Scientist: The target is UPF0225 protein YchJ from Nitrosophilus labii: MAPDALTLMKSRYCAYATGKVHYIIKTTHPDNSDYTEDTKRWKEDIALFCKNTDFLKLTVLQFIDGKEEAYVTFSAILSSGELKEKSRFLKKDGKWLYVDGEFN

The starting binder is a nanobody, numbered sequentially rather than by an antibody scheme: QVQLQESGGGLVQAGGSLRLSCAASGSSISGKRAGWYRQAPGKQREFVAISIGQFLVYAGSVKGRFTISRDNAKNTVYLQMNSLEPEDTAVYYCNVRVGGQDYWGQGTQVTVSA

Modelled complex:
């Protein structure tokens, strides 16, 4: 269980980089638009992404902590290009979970 | 009920560029998995580029040359194809997943001459 949203974000980055598909699903908030109880296709999409993407560099640009809601802005250099995201995290039942992001 | 219409294919010389468009109707593509696949004569259909949530996924053969994008206001998915090679010759298909169901366009022919 990650102690804060920044730690969670970094762990999810590592999970993507190493193909830990179950960890991504486990750490995703039910309010995420990809969330589904029938996870078969969701797992397949994550696996396809992990298989076809190299994760080259992660730079954390900002961390806005909070008790129940937090934000992490980062830049990731992927083989597919640069991903800039402001990620939103919510605490649910004492656990930080990824909800959604703004991509600019 | 989702309908997809591809456009922008054609004949182009190697090294050239094309931009494919896929206009969707019957459902919003905002937040939906959408992508491009292609099928060359005598080969199986293969993925080219897919947009899944915040992620873009490219086949190894097109990385750095092709870019998928979308315009949610126009309900349209794009594929910018640069530095085209004869091996890129294929029928290109748009795909959108809505409610767990995959929808496909009719395809647009891309032919790259040496």
């Amino acid at each position: 269980m990650a102690p804060d949203a920044l730690t969670l974000m970094k762990s999810r980055y590592c999970a993507y980089a190493t193909g830990k598909v179950h960890y991504i699903i486990k750490t995703t908030h039910p309010d995420n638009s990809d969330y589904t109880e029938d996870t078969k296709r969701w797992k397949e999409d994550i696996a396809l992404f992990c298989k076809n993407t190299d994760f080259l560099k992660l730079t954390v640009l900002q961390f806005i902590d909070g008790k129940e809601e937090a934000y992490v802005t980062f830049s990731a250099i992927l083989s597919s290009g640069e991903l800039k995201e402001k990620s939103r995290f919510l605490k649910k039942d004492g656990k930080w979970l990824y909800v959604d992001g703004e991509f600019n | 009920q989702v309908q997809l219409q591809e456009s922008g294919g054609g004949l182009v010389q190697a090294g050239g560029s094309l931009r494919l468009s896929c206009a969707a109707s019957g459902s919003s593509i905002s937040g939906k998995r959408a992508g491009w696949y292609r099928q060359a004569p005598g080969k199986q259909r293969e993925f080219v580029a897919i947009s899944i949530g915040q992620f873009l996924v490219y086949a190894g053969s097109v990385k750095g040359r092709f870019t998928i994008s979308r315009d949610n206001a126009k309900n349209t998915v794009y594929l910018q194809m640069n530095s085209l090679e004869p091996e890129d010759t294929a029928v290109y298909y748009c795909n959108v997943r809505v409610g767990g169901q995959d929808y496909w366009g009719q395809g647009t022919q891309v032919t790259v001459s040496a």

Where do they meet?

Colleague: The nanobody covers a helical stretch of the target bearing Arg41, Asp45, Leu48, Phe49 and Asn52. Its CDR2 also reaches the target's Tyr16, loop residue Ser80, and strands around Leu83, Tyr98 and Phe103. All the structures and effects here are computed from models of the interface, not measured.

Scientist: The first round is Arg97Tyr in CDR3. The arginine forms a salt bridge with target Asp45 but lies against the like-charged target Arg41. What happens?

Colleague: The modelled interaction is about as strong as before, so the starting design remains the incumbent. Tyr97 rests against Arg41, while the bridge and binder Gly100's hydrogen bond to Arg41 disappear. Gains and losses may cancel.

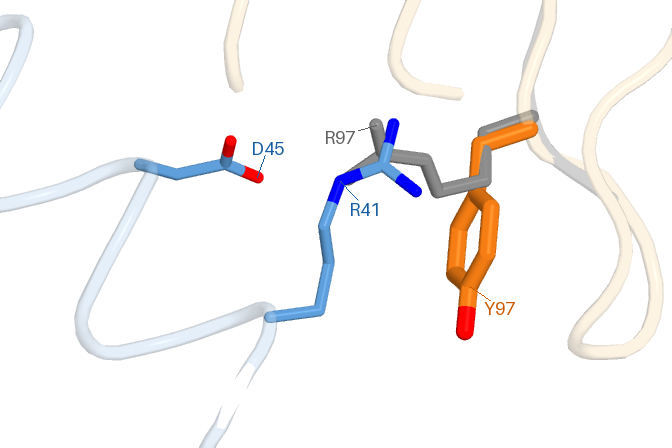
Arg97Tyr, with the old side chain in gray, the new one in orange, and target Arg41 and Asp45 in blue. Each close-up shows one of several predicted models, with close polar atoms joined by dashes; the description keeps to bonds found in a majority of the models.

Scientist: What about Tyr58Phe, where the CDR2 tyrosine leans on target Ser80?

Colleague: Predicted strength holds level. Phe58 keeps that contact, suggesting the hydroxyl is dispensable.

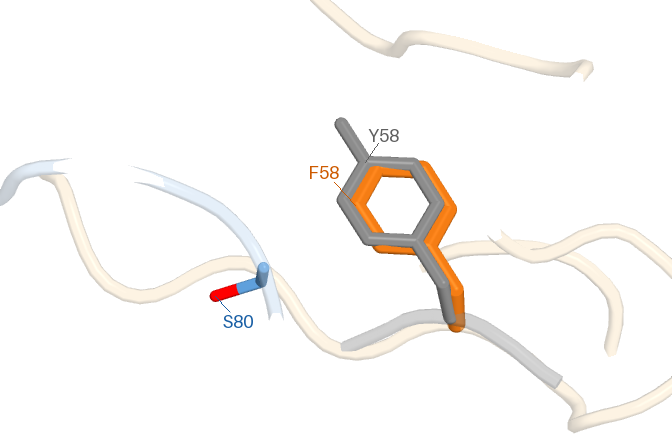
Tyr58Phe beside target Ser80.

Scientist: And Gly99Asn in CDR3? The glycine has no lasting contact with the target.

Colleague: Again the modelled interaction is essentially unchanged. Asparagine finds no steady partner either, which probably explains why.

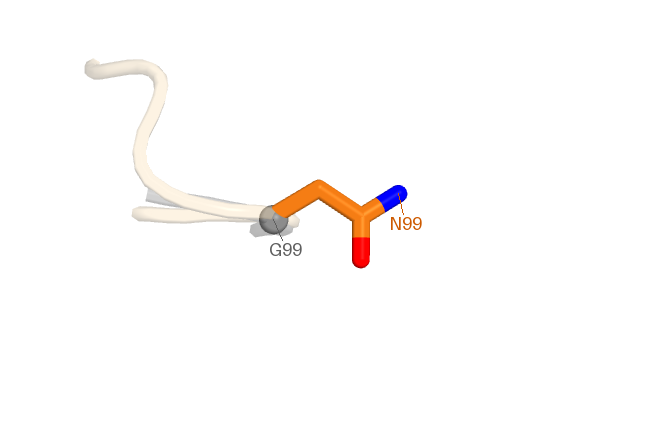
Gly99Asn, with no target residue near enough to draw.

Scientist: Tyr58Leu returns to the ring beside target Ser80. How does it fare?

Colleague: The modelled interaction gets weaker, and the binder can't be placed reliably. Since phenylalanine is tolerated, a flat aromatic ring seems to supply something that branched leucine lacks.

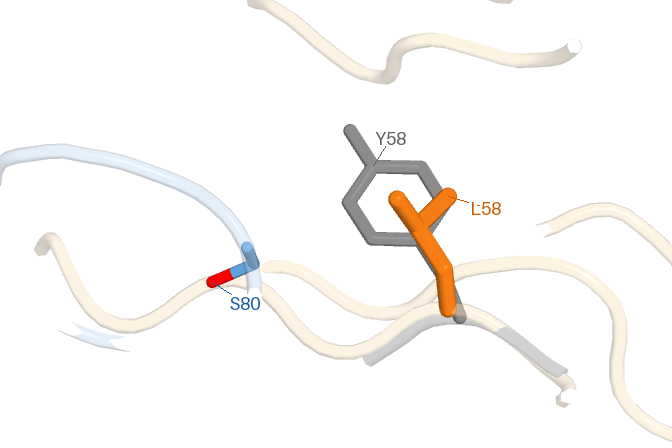
Tyr58Leu beside target Ser80.

Scientist: Next is Leu56Ala in CDR2. The leucine only grazes target Phe49 and Ser80.

Colleague: That weakens the predicted interaction and leaves the binding geometry uncertain. Such faint contacts don't explain it, though leucine may support the loop's shape.

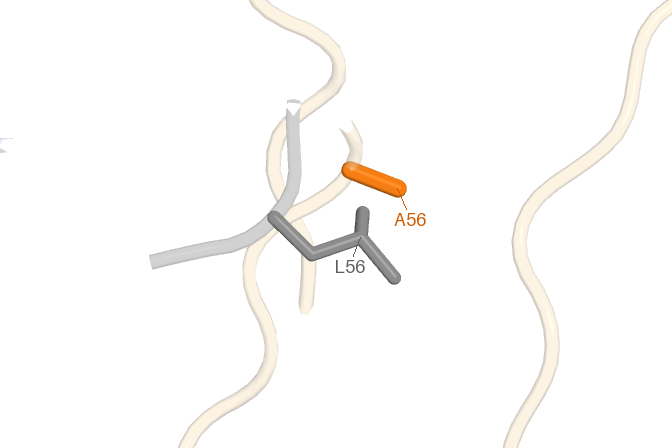
Leu56Ala, with no target residue within drawing range.

Scientist: What does Asp102Ser do? This CDR3 aspartate makes a salt bridge with target Arg41.

Colleague: The modelled interaction comes out weaker, with no dependable arrangement to inspect. Neutral serine cannot supply the charge that pairs with Arg41, a likely cause.

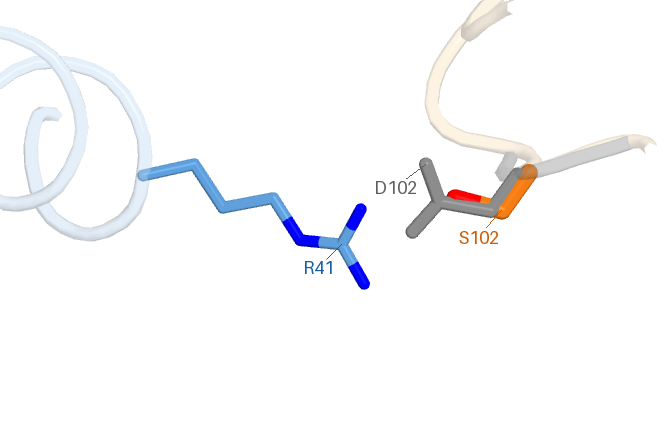
Asp102Ser laid onto the earlier design's pose, with target Arg41.

Scientist: Nearby is Gly100Tyr. The glycine's backbone hydrogen-bonds to target Arg41.

Colleague: There is no real change in predicted strength. The backbone bond survives and the ring meets target Asp38, apparently with little net benefit.

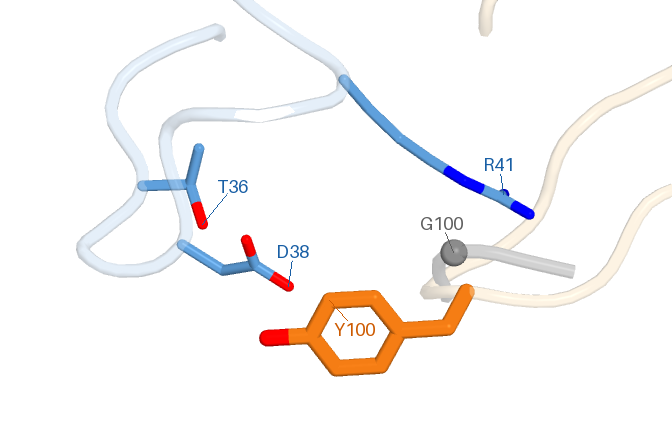
Gly100Tyr with target Thr36, Asp38 and Arg41.

Scientist: How about Arg97Gln, replacing the arginine that touches target Arg41 and pairs with Asp45?

Colleague: The modelled interaction weakens, and the new contacts are too uncertain to read. Losing the bridge can't be the whole reason, because tyrosine loses it too.

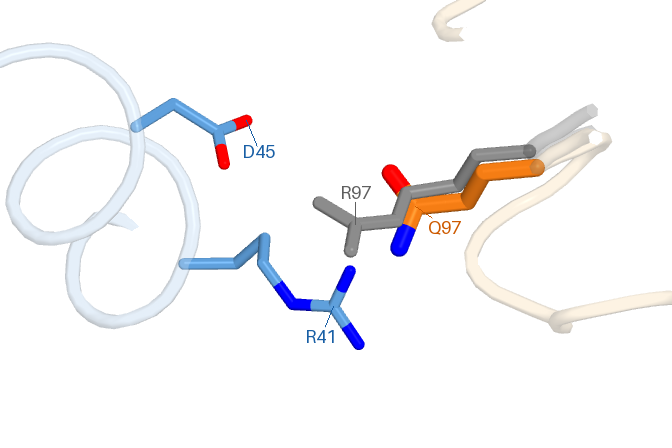
Arg97Gln with target Arg41 and Asp45.

Scientist: Arg97Asp reverses the charge beside those same target residues. What follows?

Colleague: It roughly matches the incumbent in modelled strength. Asp97 bridges to Arg41 instead of Asp45, while binder Gly100 loses its backbone bond and binder Arg33 sits near the like-charged Arg41. Perhaps position 97 needs either a charge partner or a broad packing surface, and glutamine offers too little of either.

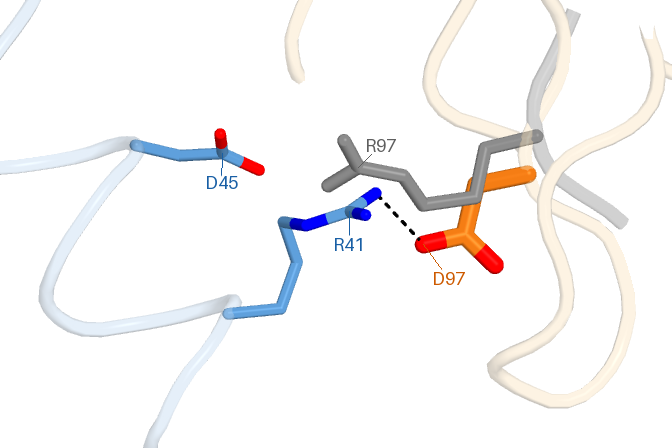
Arg97Asp with target Arg41 and Asp45.

Scientist: And Phe55His? That CDR2 ring nestles among target Tyr16, Phe49 and Leu83.

Colleague: The predicted interaction gets weaker, and no trustworthy placement emerges. Histidine is smaller and more polar, probably a poorer match for this hydrophobic patch.

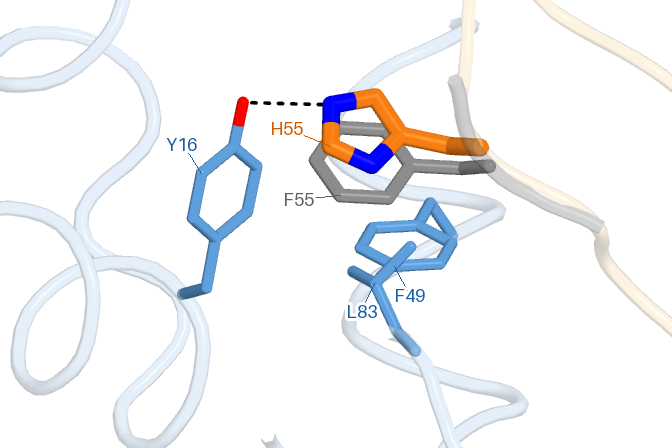
Phe55His among target Tyr16, Phe49 and Leu83.

Scientist: Leu56Arg revisits the leucine that brushes target Phe49 and Ser80.

Colleague: Modelled strength falls, and the binder's position is unclear. With both a small side chain and a long charged one losing ground, leucine's hydrophobic bulk may matter to the binder's own structure.

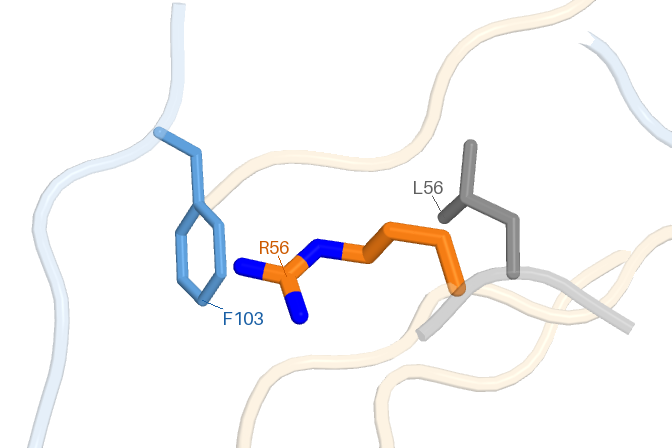
Leu56Arg with target Phe103.

Scientist: What of Arg33Val in CDR1, where arginine forms a salt bridge with target Asp45?

Colleague: The interaction is weaker in the model. The geometry is unresolved, but short, uncharged valine cannot make that bridge, which plausibly accounts for the loss.

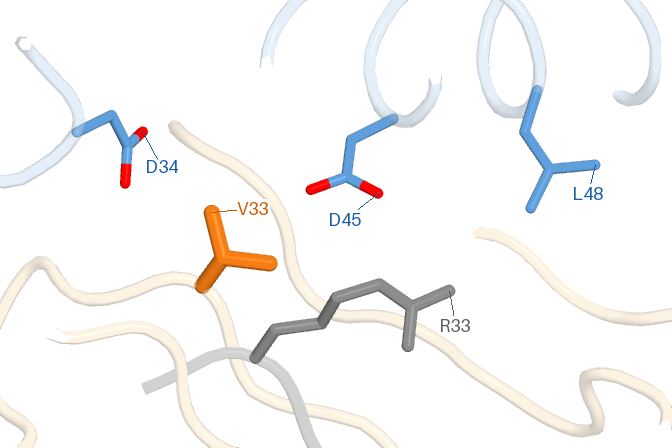
Arg33Val with target Asp34, Asp45 and Leu48.

Scientist: Ile50Leu swaps isomers at a CDR2 position that only skims target Leu48.

Colleague: This substitution weakens the modelled interaction, leaving no reliable picture of the complex. The light contact doesn't explain it; isoleucine's branching near the backbone may suit the local fold.

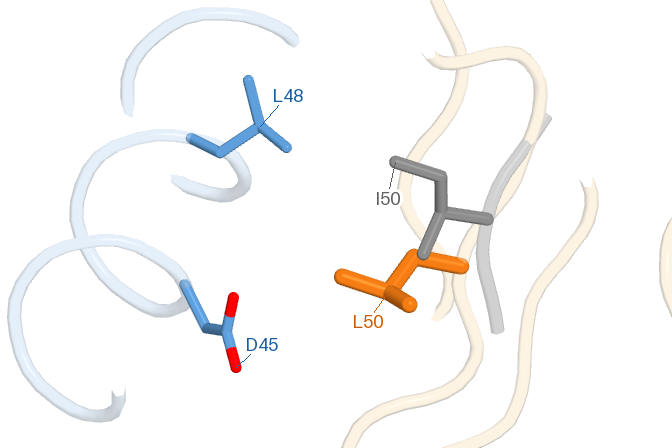
Ile50Leu with target Asp45 and Leu48.

Scientist: Then Gln54Arg in CDR2? Glutamine hydrogen-bonds to target Tyr98 and lies against Phe103.

Colleague: The modelled interaction gets stronger, and this variant replaces the starting design as incumbent. Arg54 keeps those contacts, adds packing against target Tyr98 and Glu85, and forms a salt bridge with Glu85. That pairing probably outweighs having the positive target Arg12 nearby.

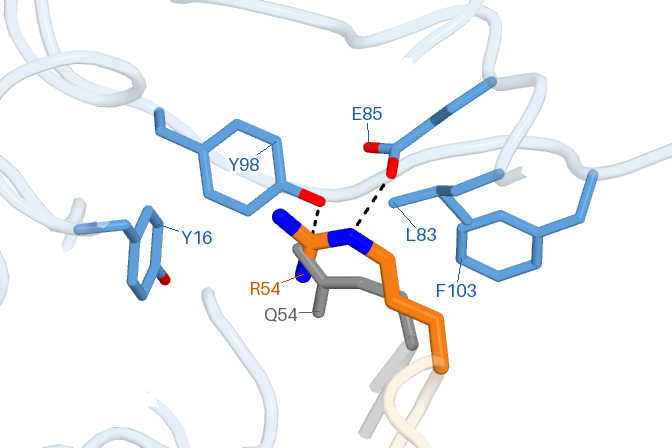
Gln54Arg with target Tyr16, Leu83, Glu85, Tyr98 and Phe103.

Scientist: With Arg54 carried forward, what does Val57Ile do? The CDR2 valine sits against target Leu48, Phe49 and Asn52.

Colleague: It makes the modelled interaction much stronger and joins the incumbent. Isoleucine touches the same residues, so no new partner explains the gain. Its extra carbon may fill the space against the helix more snugly.

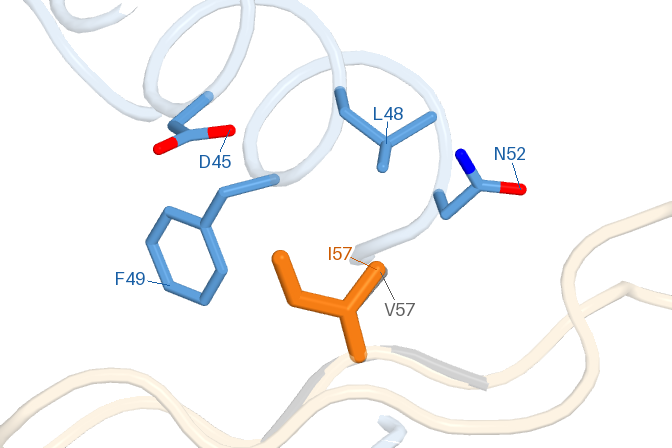
Val57Ile with target Asp45, Leu48, Phe49 and Asn52.

Scientist: On that background comes Gly53Leu. This CDR2 glycine scarcely reaches target Phe103.

Colleague: The predicted interaction becomes far weaker, so glycine stays. Leu53 presses against target Asp34 and Ile46. Its bulk may crowd the interface, or the loop may need glycine's backbone freedom.

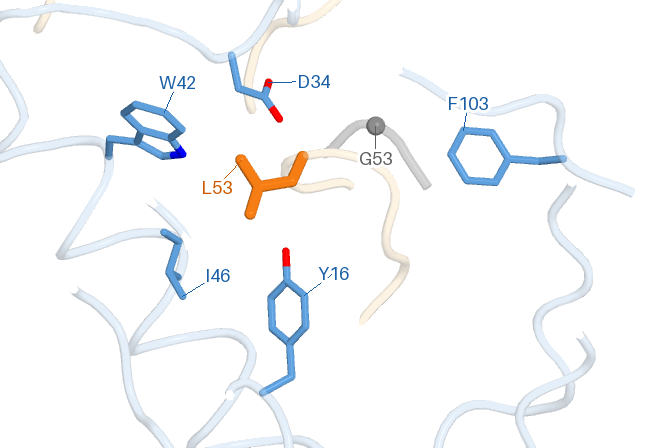
Gly53Leu with target Tyr16, Asp34, Trp42, Ile46 and Phe103.

Scientist: And Asp102Arg, at the aspartate paired with target Arg41?

Colleague: Modelled strength drops sharply against the incumbent. Arg102 makes no persistent target contact. The bridge is gone and like charges may repel, which, together with the serine result, argues for a negative charge here.

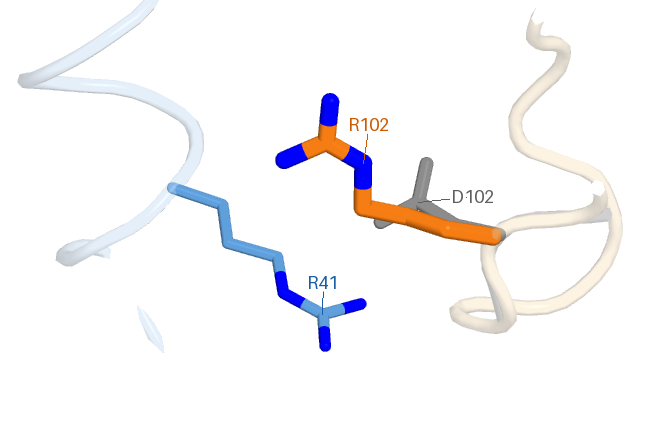
Asp102Arg with target Arg41.

Scientist: What happens with Gly100Gln, at the glycine whose backbone bonds to target Arg41?

Colleague: The modelled interaction strengthens, and the substitution is kept. Gln100 shows only the same backbone bond, so the contacts don't explain why glutamine helps where tyrosine, on the earlier background, does not.

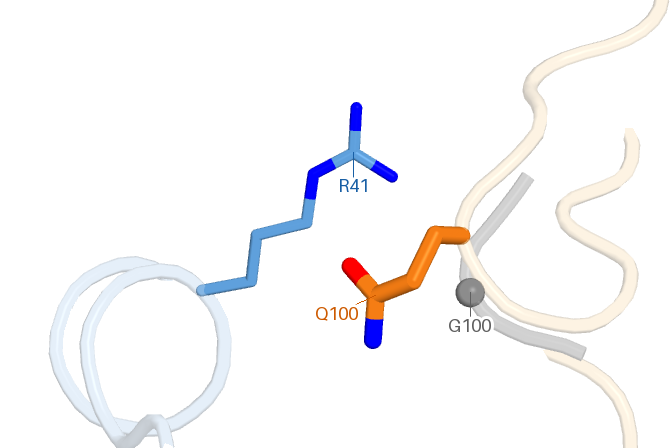
Gly100Gln with target Arg41.

Scientist: Which design is best overall?

Colleague: The one carrying Gln54Arg, Val57Ile and Gly100Gln: QVQLQESGGGLVQAGGSLRLSCAASGSSISGKRAGWYRQAPGKQREFVAISIGRFLIYAGSVKGRFTISRDNAKNTVYLQMNSLEPEDTAVYYCNVRVGQQDYWGQGTQVTVSA

Its interface is confidently predicted, and its modelled interaction is far stronger than the starting design's. In this complex Arg54 also hydrogen-bonds to target Tyr16, and the backbone of binder Leu56 bonds to target Ser80.

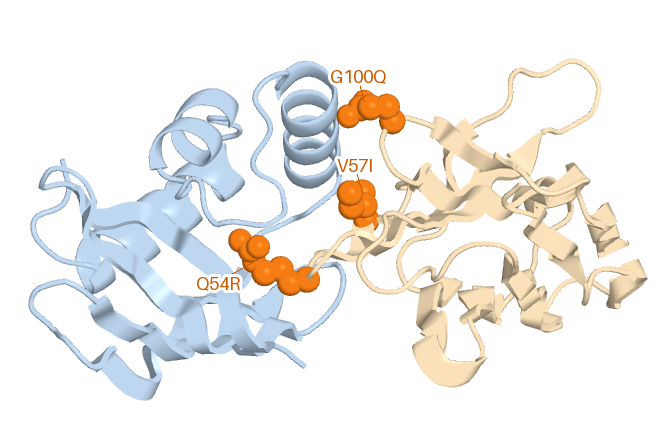
The final complex, with the target in pale blue, the binder in pale orange, and the side chains changed from the start as orange spheres.

Scientist: So what does this target want from a binder?

Colleague: The predictions favor a hydrophobic center in CDR2: Phe55 against target Tyr16 and Phe49, Ile57 against target Leu48, Phe49 and Asn52, and an aromatic ring at 58 beside target Ser80. Around it they favor complementary charges, pairing binder Arg54 with target Glu85, binder Arg33 with target Asp45, and binder Asp102 with target Arg41. Glutamine is preferred at binder position 100, for unclear reasons, while 97 accepts arginine, tyrosine or aspartate.

On the binder, they disfavor removing the charge at 33, removing or reversing it at 102, histidine at 55, leucine at 58 and glutamine at 97. They also favor keeping Ile50, Gly53 and Leu56, where every substitution tried weakens the modelled interaction, even though those residues start out hardly touching the target.